Scientist: The starting design is a minibinder of 86 residues: MTEAERIAERLKKEDRERLAKILDRYDKMADRGEIKFDRKEVEEKFEEVLDARADEVAKSGGKKTEKEIEDLKQTYFDAFLLLMLP
Its target is the N-acyltransferase YncA from Clostridia: MNIVFEKLGTEHQKSVMEIFNYYITTSTAAFPPAPLPEQFYSMLIKRSEGLCAYGIVDTETKQTIGFCTLSPFHPFSTFQTTVDVSYFIAADYTAKGIGAKCLALLEKEGKDLGVQHLLAEISSENEASIQFHKKNGFVQVGELKNIGEKLGRKFGVVLMQKNI

Predicted starting complex, target first:
């Protein structure tokens, strides 16, 4: 499987929003309670302005199969070296080592921008993601139990941190 | 125009009023030099969100209930605030 990372632009909009909305409607891995229209794509990119946002492209098919971003943890400059990581990979392409490549890219981009702390907020139901982050140097620093509710059930948010 | 479409159009006024109150607070913070904020850009993007919601209601062919339209309103409004405001 050969992939490249491309800065998110208008050509990625349809695929990115389809992937995000898939996780929104089928899981607690994405937190919006209902699907978002494509007009939110530009706003999602704007949230990562000054940091980074990449599409994941299969080089053989030219299909966008995922996306990954850094976004600010908090707007106050007190927290300017701390960012949230986020990555979503199309379901048919999971468990192929793409997540590790996304994290490596985001770490390098973050380090070059002066980022010192990566945070991940992970649904308590998403055990695969929790284990992935543990394997990649994140430490669980807490869990906000039962604070979320969607798809007719409650879930918690696991907080994980990696210092880079 | 369907009943669902009429409800959605009526709710745009409520959303605009709610947003305006929030943006008034952001204007005051920007006037004090605490944040950098472009109100016109935010309002223009919000109109795109309202249009997207109206389109979603129209595509349903009038099948959305008032509760479903209210849920859509809340989802879009909350996502907008999260993504567009500092």
């Amino acid at each position: 499987m050969n992939i490249v990372f491309e800065k998110l632009g208008t050509e990625h909009q349809k695929s990115v929003m389809e992937i995000f909305n898939y996780y929104i409607t089928t899981s607690t891995a994405a937190f919006p309670p209902a699907p978002l229209p494509e007009q939110f794509y530009s706003m999602l990119i704007k949230r990562s302005e000054g940091l980074c946002a990449y599409g994941i492209v299969d080089t053989e098919t030219k299909q966008t199969i995922g996306f990954c971003t850094l976004s600010p943890f908090h707007p106050f400059s007190t927290f300017q070296t701390t960012v949230d990581v986020s990555y979503f990979i199309a379901a048919d392409y999971t468990a192929k080592g793409i997540g590790a490549k996304c994290l490596a890219l985001l770490e390098k981009e973050g380090k070059d921008l002066g980022v010192q702390h990566l945070l991940a907020e992970i649904s308590s139901e998403n055990e695969a993601s929790i284990q992935f982050h543990k394997k990649n140097g994140f430490v669980q620093v807490g869990e906000l139990k039962n604070i979320g509710e969607k798809l007719g059930r409650k879930f918690g948010v696991v907080l994980m941190q990696k210092n880079i | 125009m369907t009943e669902a479409e009429r409800i959605a159009e009526r709710l745009k006024k409520e959303d605009r009023e709610r947003l305006a109150k929030i943006l008034d607070r952001y204007d005051k913070m920007a006037d004090r030099g605490e944040i950098k904020f472009d109100r016109k850009e935010v309002e223009e993007k919000f109109e795109e969100v309202l249009d997207a919601r109206a389109d979603e209601v129209a595509k349903s062919g009038g099948k959305k209930t008032e509760k479903e339209i209210e849920d859509l309103k809340q989802t879009y409004f909350d996502a907008f605030l999260l993504l567009m405001l500092p």
How does the binder sit?

Colleague: Mainly on its second and third helices. Binder Val49, Ala79, Phe80, Leu83 and Met84 cover a hydrophobic patch around target Phe40 and Met43. Binder Ala52, Thr75 and Tyr76 lie along the proline-rich target loop from Pro33 to Pro37, and binder Glu41 forms a salt bridge with target Lys46. All structures here are computed, and every effect comes from a predicted rating of the interface, not a measurement.

Scientist: What do Lys45→Tyr, Thr75→Ile and Leu82→Tyr do?

Colleague: They are expected to enhance affinity, and this candidate becomes the parent. Tyr45 trades lysine's hydrogen bond to target Ser42 for packing against Ser42, Met43 and Lys46. Ile75 meets target Pro33 and Ala34, as threonine does. Leu82 only grazes target Arg47, whereas Tyr82 rests against it and hydrogen-bonds to it through the backbone. Broader packing may explain the gain, but no edit can be credited alone.

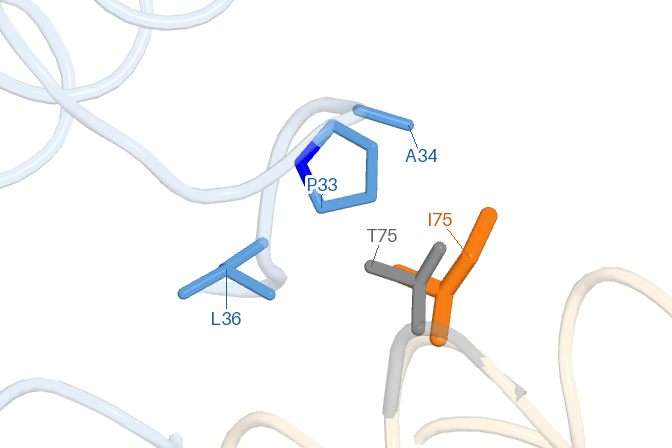
Thr75→Ile beside target Pro33, Ala34 and Leu36, with the old side chain gray, the new one orange and the target blue. In every panel, a dashed line is a polar contact in that particular model; the description keeps to bonds found in a majority of the models.

Scientist: And Leu83→Trp?

Colleague: Predicted affinity hardly moves, so the parent stays. Leucine touches target Phe40 and Met43, and tryptophan also reaches Phe20, Leu36, Leu44 and Arg47. Elsewhere, binder Tyr76 gains target Leu36 while binder Ile75 loses target Ala34. The site apparently has room for a large ring without rewarding it.

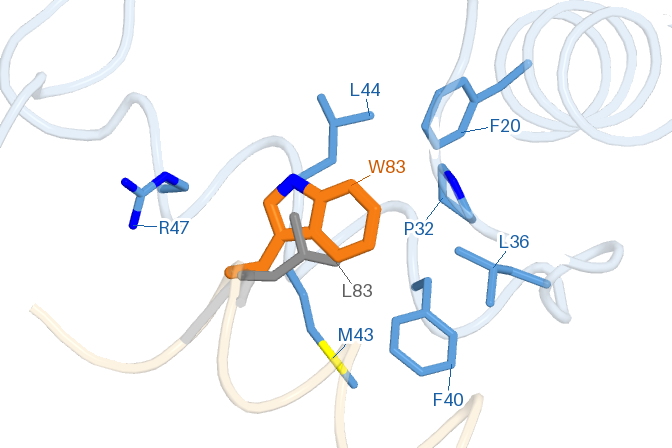
Leu83→Trp among target Phe20, Leu36, Phe40, Met43, Leu44 and Arg47.

Scientist: How about Glu48→Asp, Tyr76→Phe and Phe80→Met?

Colleague: These are expected to reduce affinity sharply, and we keep the parent. There, Glu48 brushes target Gln39, Ser42 and Met43, Tyr76 lies on Pro37 and Phe40, and Phe80 on Met43. The candidate has no reliable placement, so I can't tell whether the shorter acid, the lost hydroxyl or the lost ring matters.

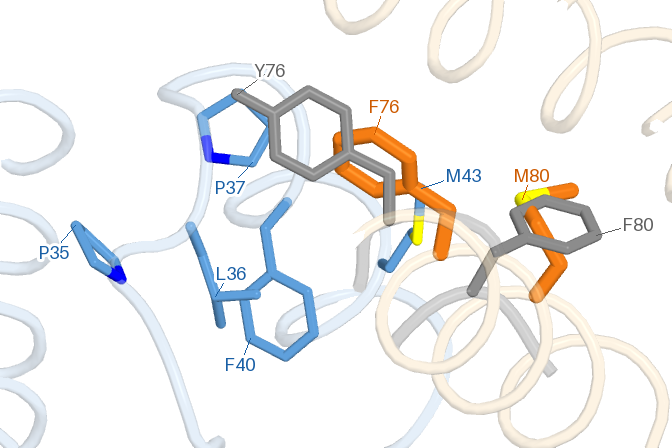
Tyr76→Phe and Phe80→Met near target Pro37, Phe40 and Met43.

Scientist: What about Glu41→Gln, Tyr45→Ile and Leu83→Met?

Colleague: A large loss of affinity is predicted, and the set is dropped. It removes the charge that pairs with target Lys46 and the ring over Ser42 and Met43, and alters the side chain on Phe40. Any of these might contribute, but the docking is too uncertain to read new contacts.

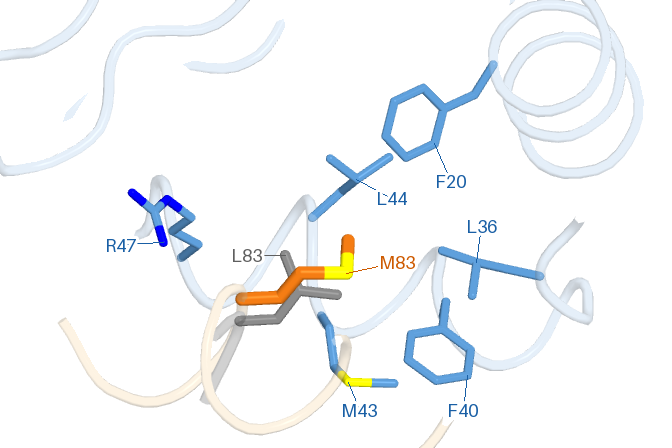
Leu83→Met near target Phe40, Met43, Leu44 and Arg47.

Scientist: Suppose we take Val49→Ile, Tyr76→Thr and Leu83→Val.

Colleague: That is expected to reduce affinity greatly, so the parent stands. The original residues all touch target Phe40. Shrinking two and enlarging the other could spoil the fit around that ring, though no trustworthy complex emerges to show it.

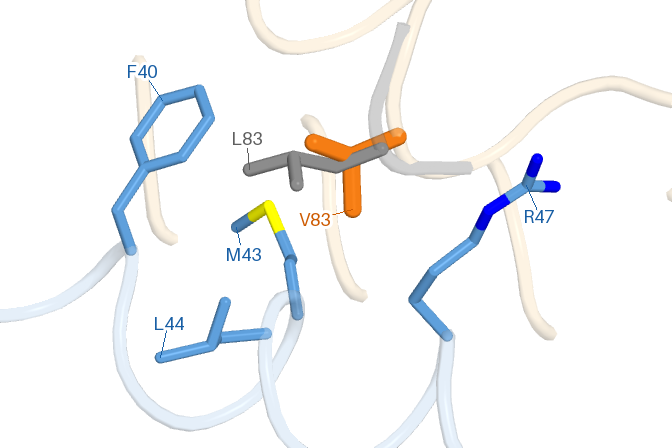
Leu83→Val facing target Phe40, Met43, Leu44 and Arg47.

Scientist: What happens with Ala4→Ser, Asp27→Glu and Pro86→Gln?

Colleague: This candidate is expected to enhance affinity and takes over as parent. Positions 4 and 27 have no lasting target contact before or after. Pro86 leans on target Pro75, while Gln86 instead hydrogen-bonds to target Arg47 through its backbone. Replacing rigid proline may let the chain end settle differently, but that edit isn't isolated.

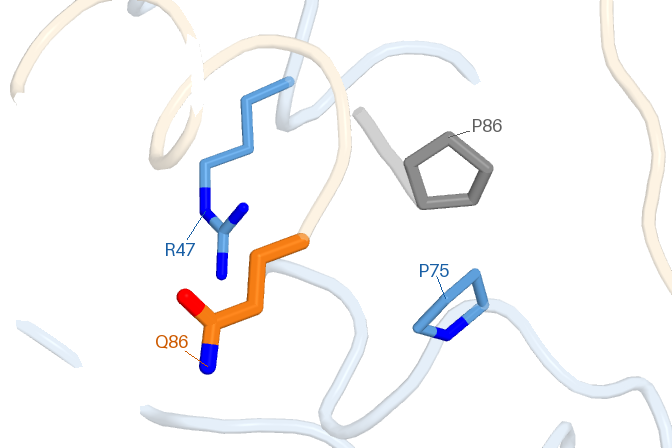
Pro86→Gln near target Arg47 and Pro75, with the old binder laid onto the new pose.

Scientist: And Lys28→Glu, Arg53→Leu and Ala79→Tyr?

Colleague: Expected affinity rises, and all three carry forward. Positions 28 and 53 remain off the interface. Ala79 touches target Leu36 and Phe40, and tyrosine extends that to Phe20, Pro32 and Leu44. Binder Leu83 also gains target Leu44. A ring filling a hydrophobic hollow is the likeliest explanation, although the other edits may contribute.

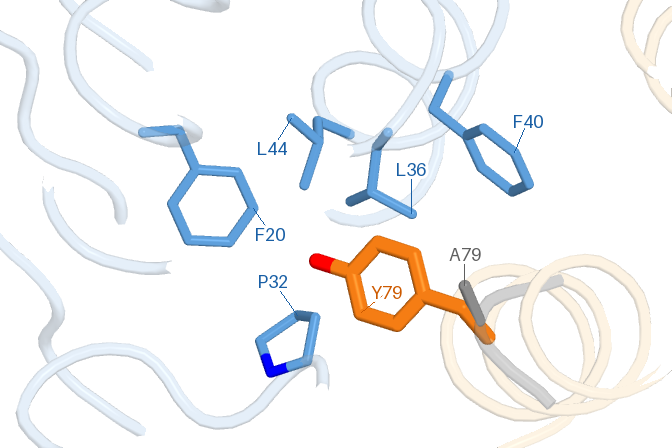
Ala79→Tyr among target Phe20, Pro32, Leu36, Phe40 and Leu44.

Scientist: What comes of Ile75→Tyr, Tyr82→Phe and Leu85→Tyr?

Colleague: They are expected to reduce affinity markedly and are discarded. Tyr75 keeps isoleucine's contact with target Pro33, adds Ala34 and Leu36, and hydrogen-bonds to the Ala34 backbone. Phe82 retains the backbone bond to target Arg47 but no longer packs against it. Position 85 only skims target Pro75 either way, and binder Tyr79 loses target Phe20. Those losses may outweigh the additions.

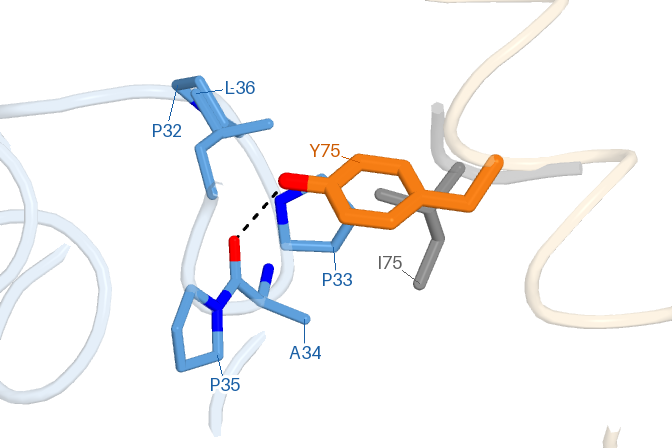
Ile75→Tyr along the target loop from Pro32 to Leu36.

Scientist: What does Glu48→Lys do alone?

Colleague: It is expected to reduce affinity, so glutamate stays. In the current parent, Glu48 hydrogen-bonds to target Ser42, whereas lysine merely grazes Gln39 and Ser42. Losing that hydrogen-bond acceptor is a plausible cause.

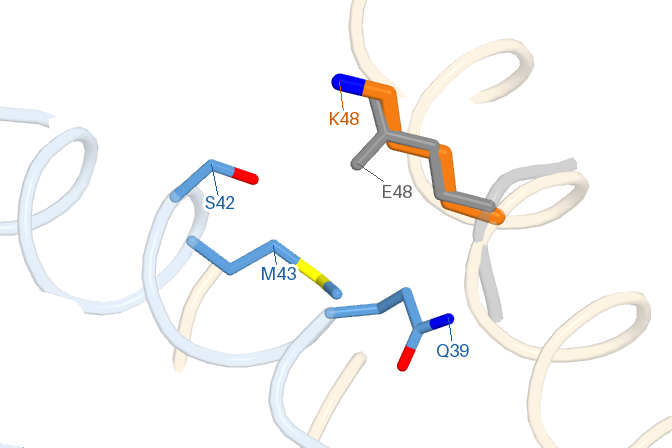
Glu48→Lys beside target Gln39, Ser42 and Met43.

Scientist: And Ile35→Val?

Colleague: Affinity is expected to stay about the same, and the parent is unchanged. Both side chains reach from a binder loop to target Phe76, so isoleucine's extra carbon seems dispensable.

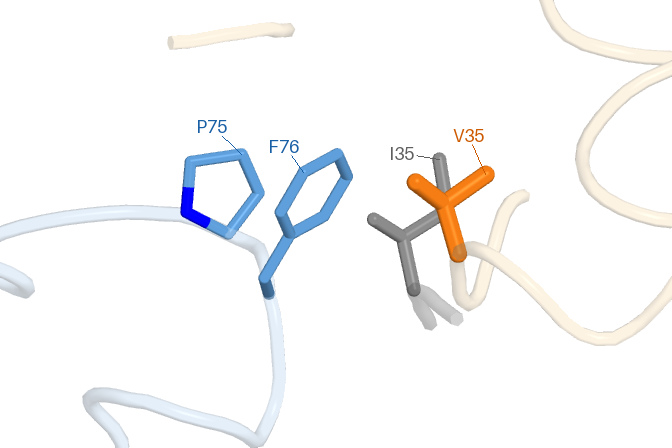
Ile35→Val next to target Pro75 and Phe76.

Scientist: How do Glu34→Arg, Tyr45→Gln and Tyr79→Pro fare?

Colleague: Predicted affinity falls steeply, and none is kept. Glu34 hardly meets target Phe76, but Tyr45 covers target Met43 and Tyr79 fills the hollow by Phe40. Both rings go, and proline may disrupt the third helix. With no dependable binding arrangement, these remain inferences.

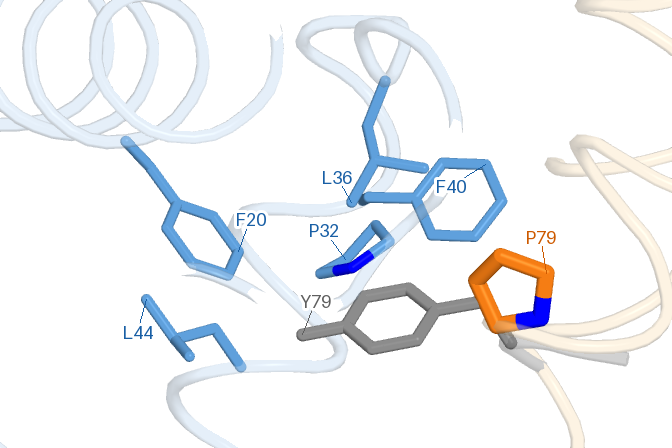
Tyr79→Pro near target Phe20, Pro32, Leu36, Phe40 and Leu44.

Scientist: What about Glu34→Met, Met84→Phe and Gln86→Asn?

Colleague: The set is expected to reduce affinity substantially, so the parent remains. Its Glu34 is peripheral, its Met84 lies against target Met43 and Lys46, and its Gln86 backbone bonds to Arg47. A rigid ring might not fit where methionine bends, but the candidate can't be placed well enough to tell.

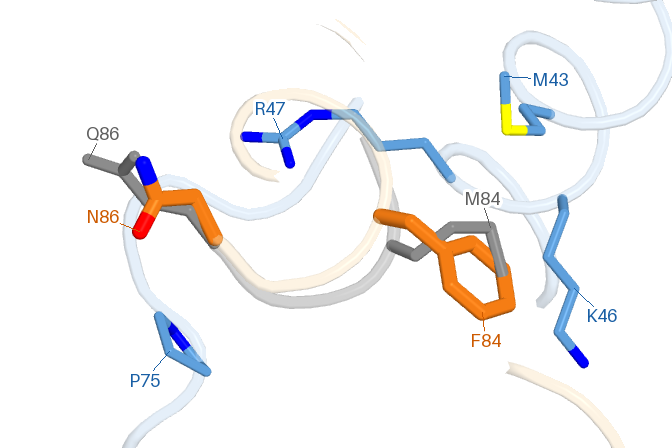
Met84→Phe and Gln86→Asn near target Met43, Lys46, Arg47 and Pro75.

Scientist: And Ala58→Ile?

Colleague: It is expected to enhance affinity, giving a new parent. Position 58, on the second helix, makes no steady target contact with either side chain, so the contacts don't explain the gain.

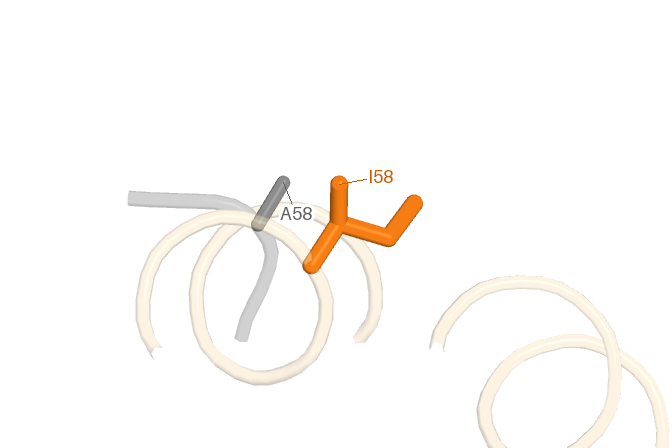
Ala58→Ile, with no target residue close enough to draw.

Scientist: What does Leu83→Met do by itself?

Colleague: It is expected to reduce affinity severely, so leucine stays. Leu83 sits against target Phe40, Met43 and Leu44, with a backbone hydrogen bond to Arg47. Methionine touches Met43, Leu44 and Arg47 but loses Phe40 and that bond, and binder Tyr79 loses target Leu44. The tolerated tryptophan keeps Phe40, which suggests that this contact matters.

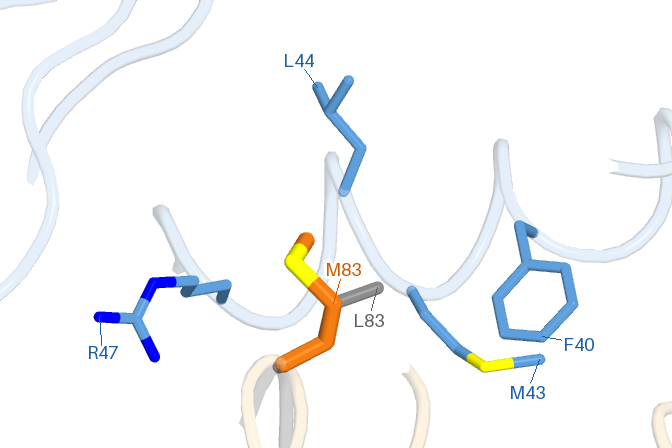
Leu83→Met among target Phe40, Met43, Leu44 and Arg47.

Scientist: And Leu81→Val?

Colleague: No real change in affinity is predicted, and we keep the parent. Neither side chain engages the target.

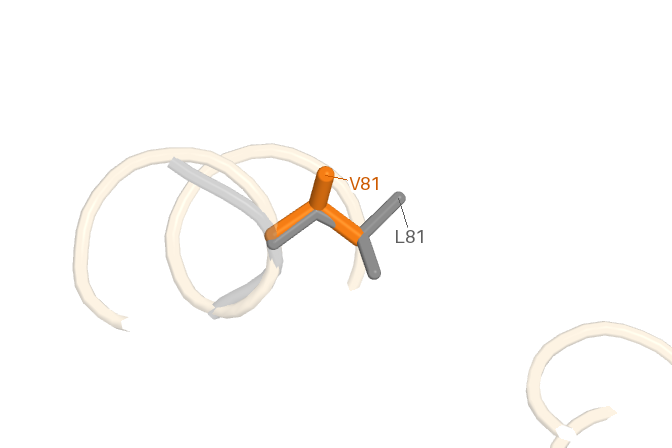
Leu81→Val, with no target residue near enough to show.

Scientist: Which design comes out best?

Colleague: The parent that gains Ile58: MTESERIAERLKKEDRERLAKILDRYEEMADRGEIKFDRKEVEEYFEEVLDALADEVIKSGGKKTEKEIEDLKQIYFDYFLYLMLQ
It also carries Ser4, Glu27, Glu28, Tyr45, Leu53, Ile75, Tyr79, Tyr82 and Gln86. Its interface is modelled confidently, and its predicted affinity is far above the starting design's.

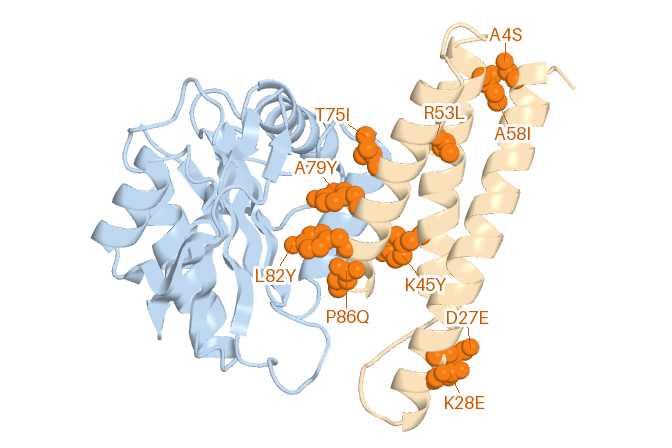
The final complex, with the target pale blue, the binder pale orange and side chains that differ from the start as orange spheres.

Scientist: So what does this target want from a binder?

Colleague: The predictions favor close hydrophobic packing around target Phe40 and Met43, from binder Val49, Tyr76, Phe80, Leu83 and Met84, with tyrosines at 45 and 79. Position 83 accepts leucine or tryptophan. At the rim, they favor binder Glu41 facing target Lys46, Glu48 facing Ser42, Tyr82 against Arg47, Ile75 on Pro33, and isoleucine or valine at 35 on Phe76. Support for many of these comes only from grouped edits.

They argue most directly against methionine at 83 and lysine at 48, and more loosely against replacing several interface residues at once or putting proline in the third helix. Added contacts alone don't guarantee a better prediction.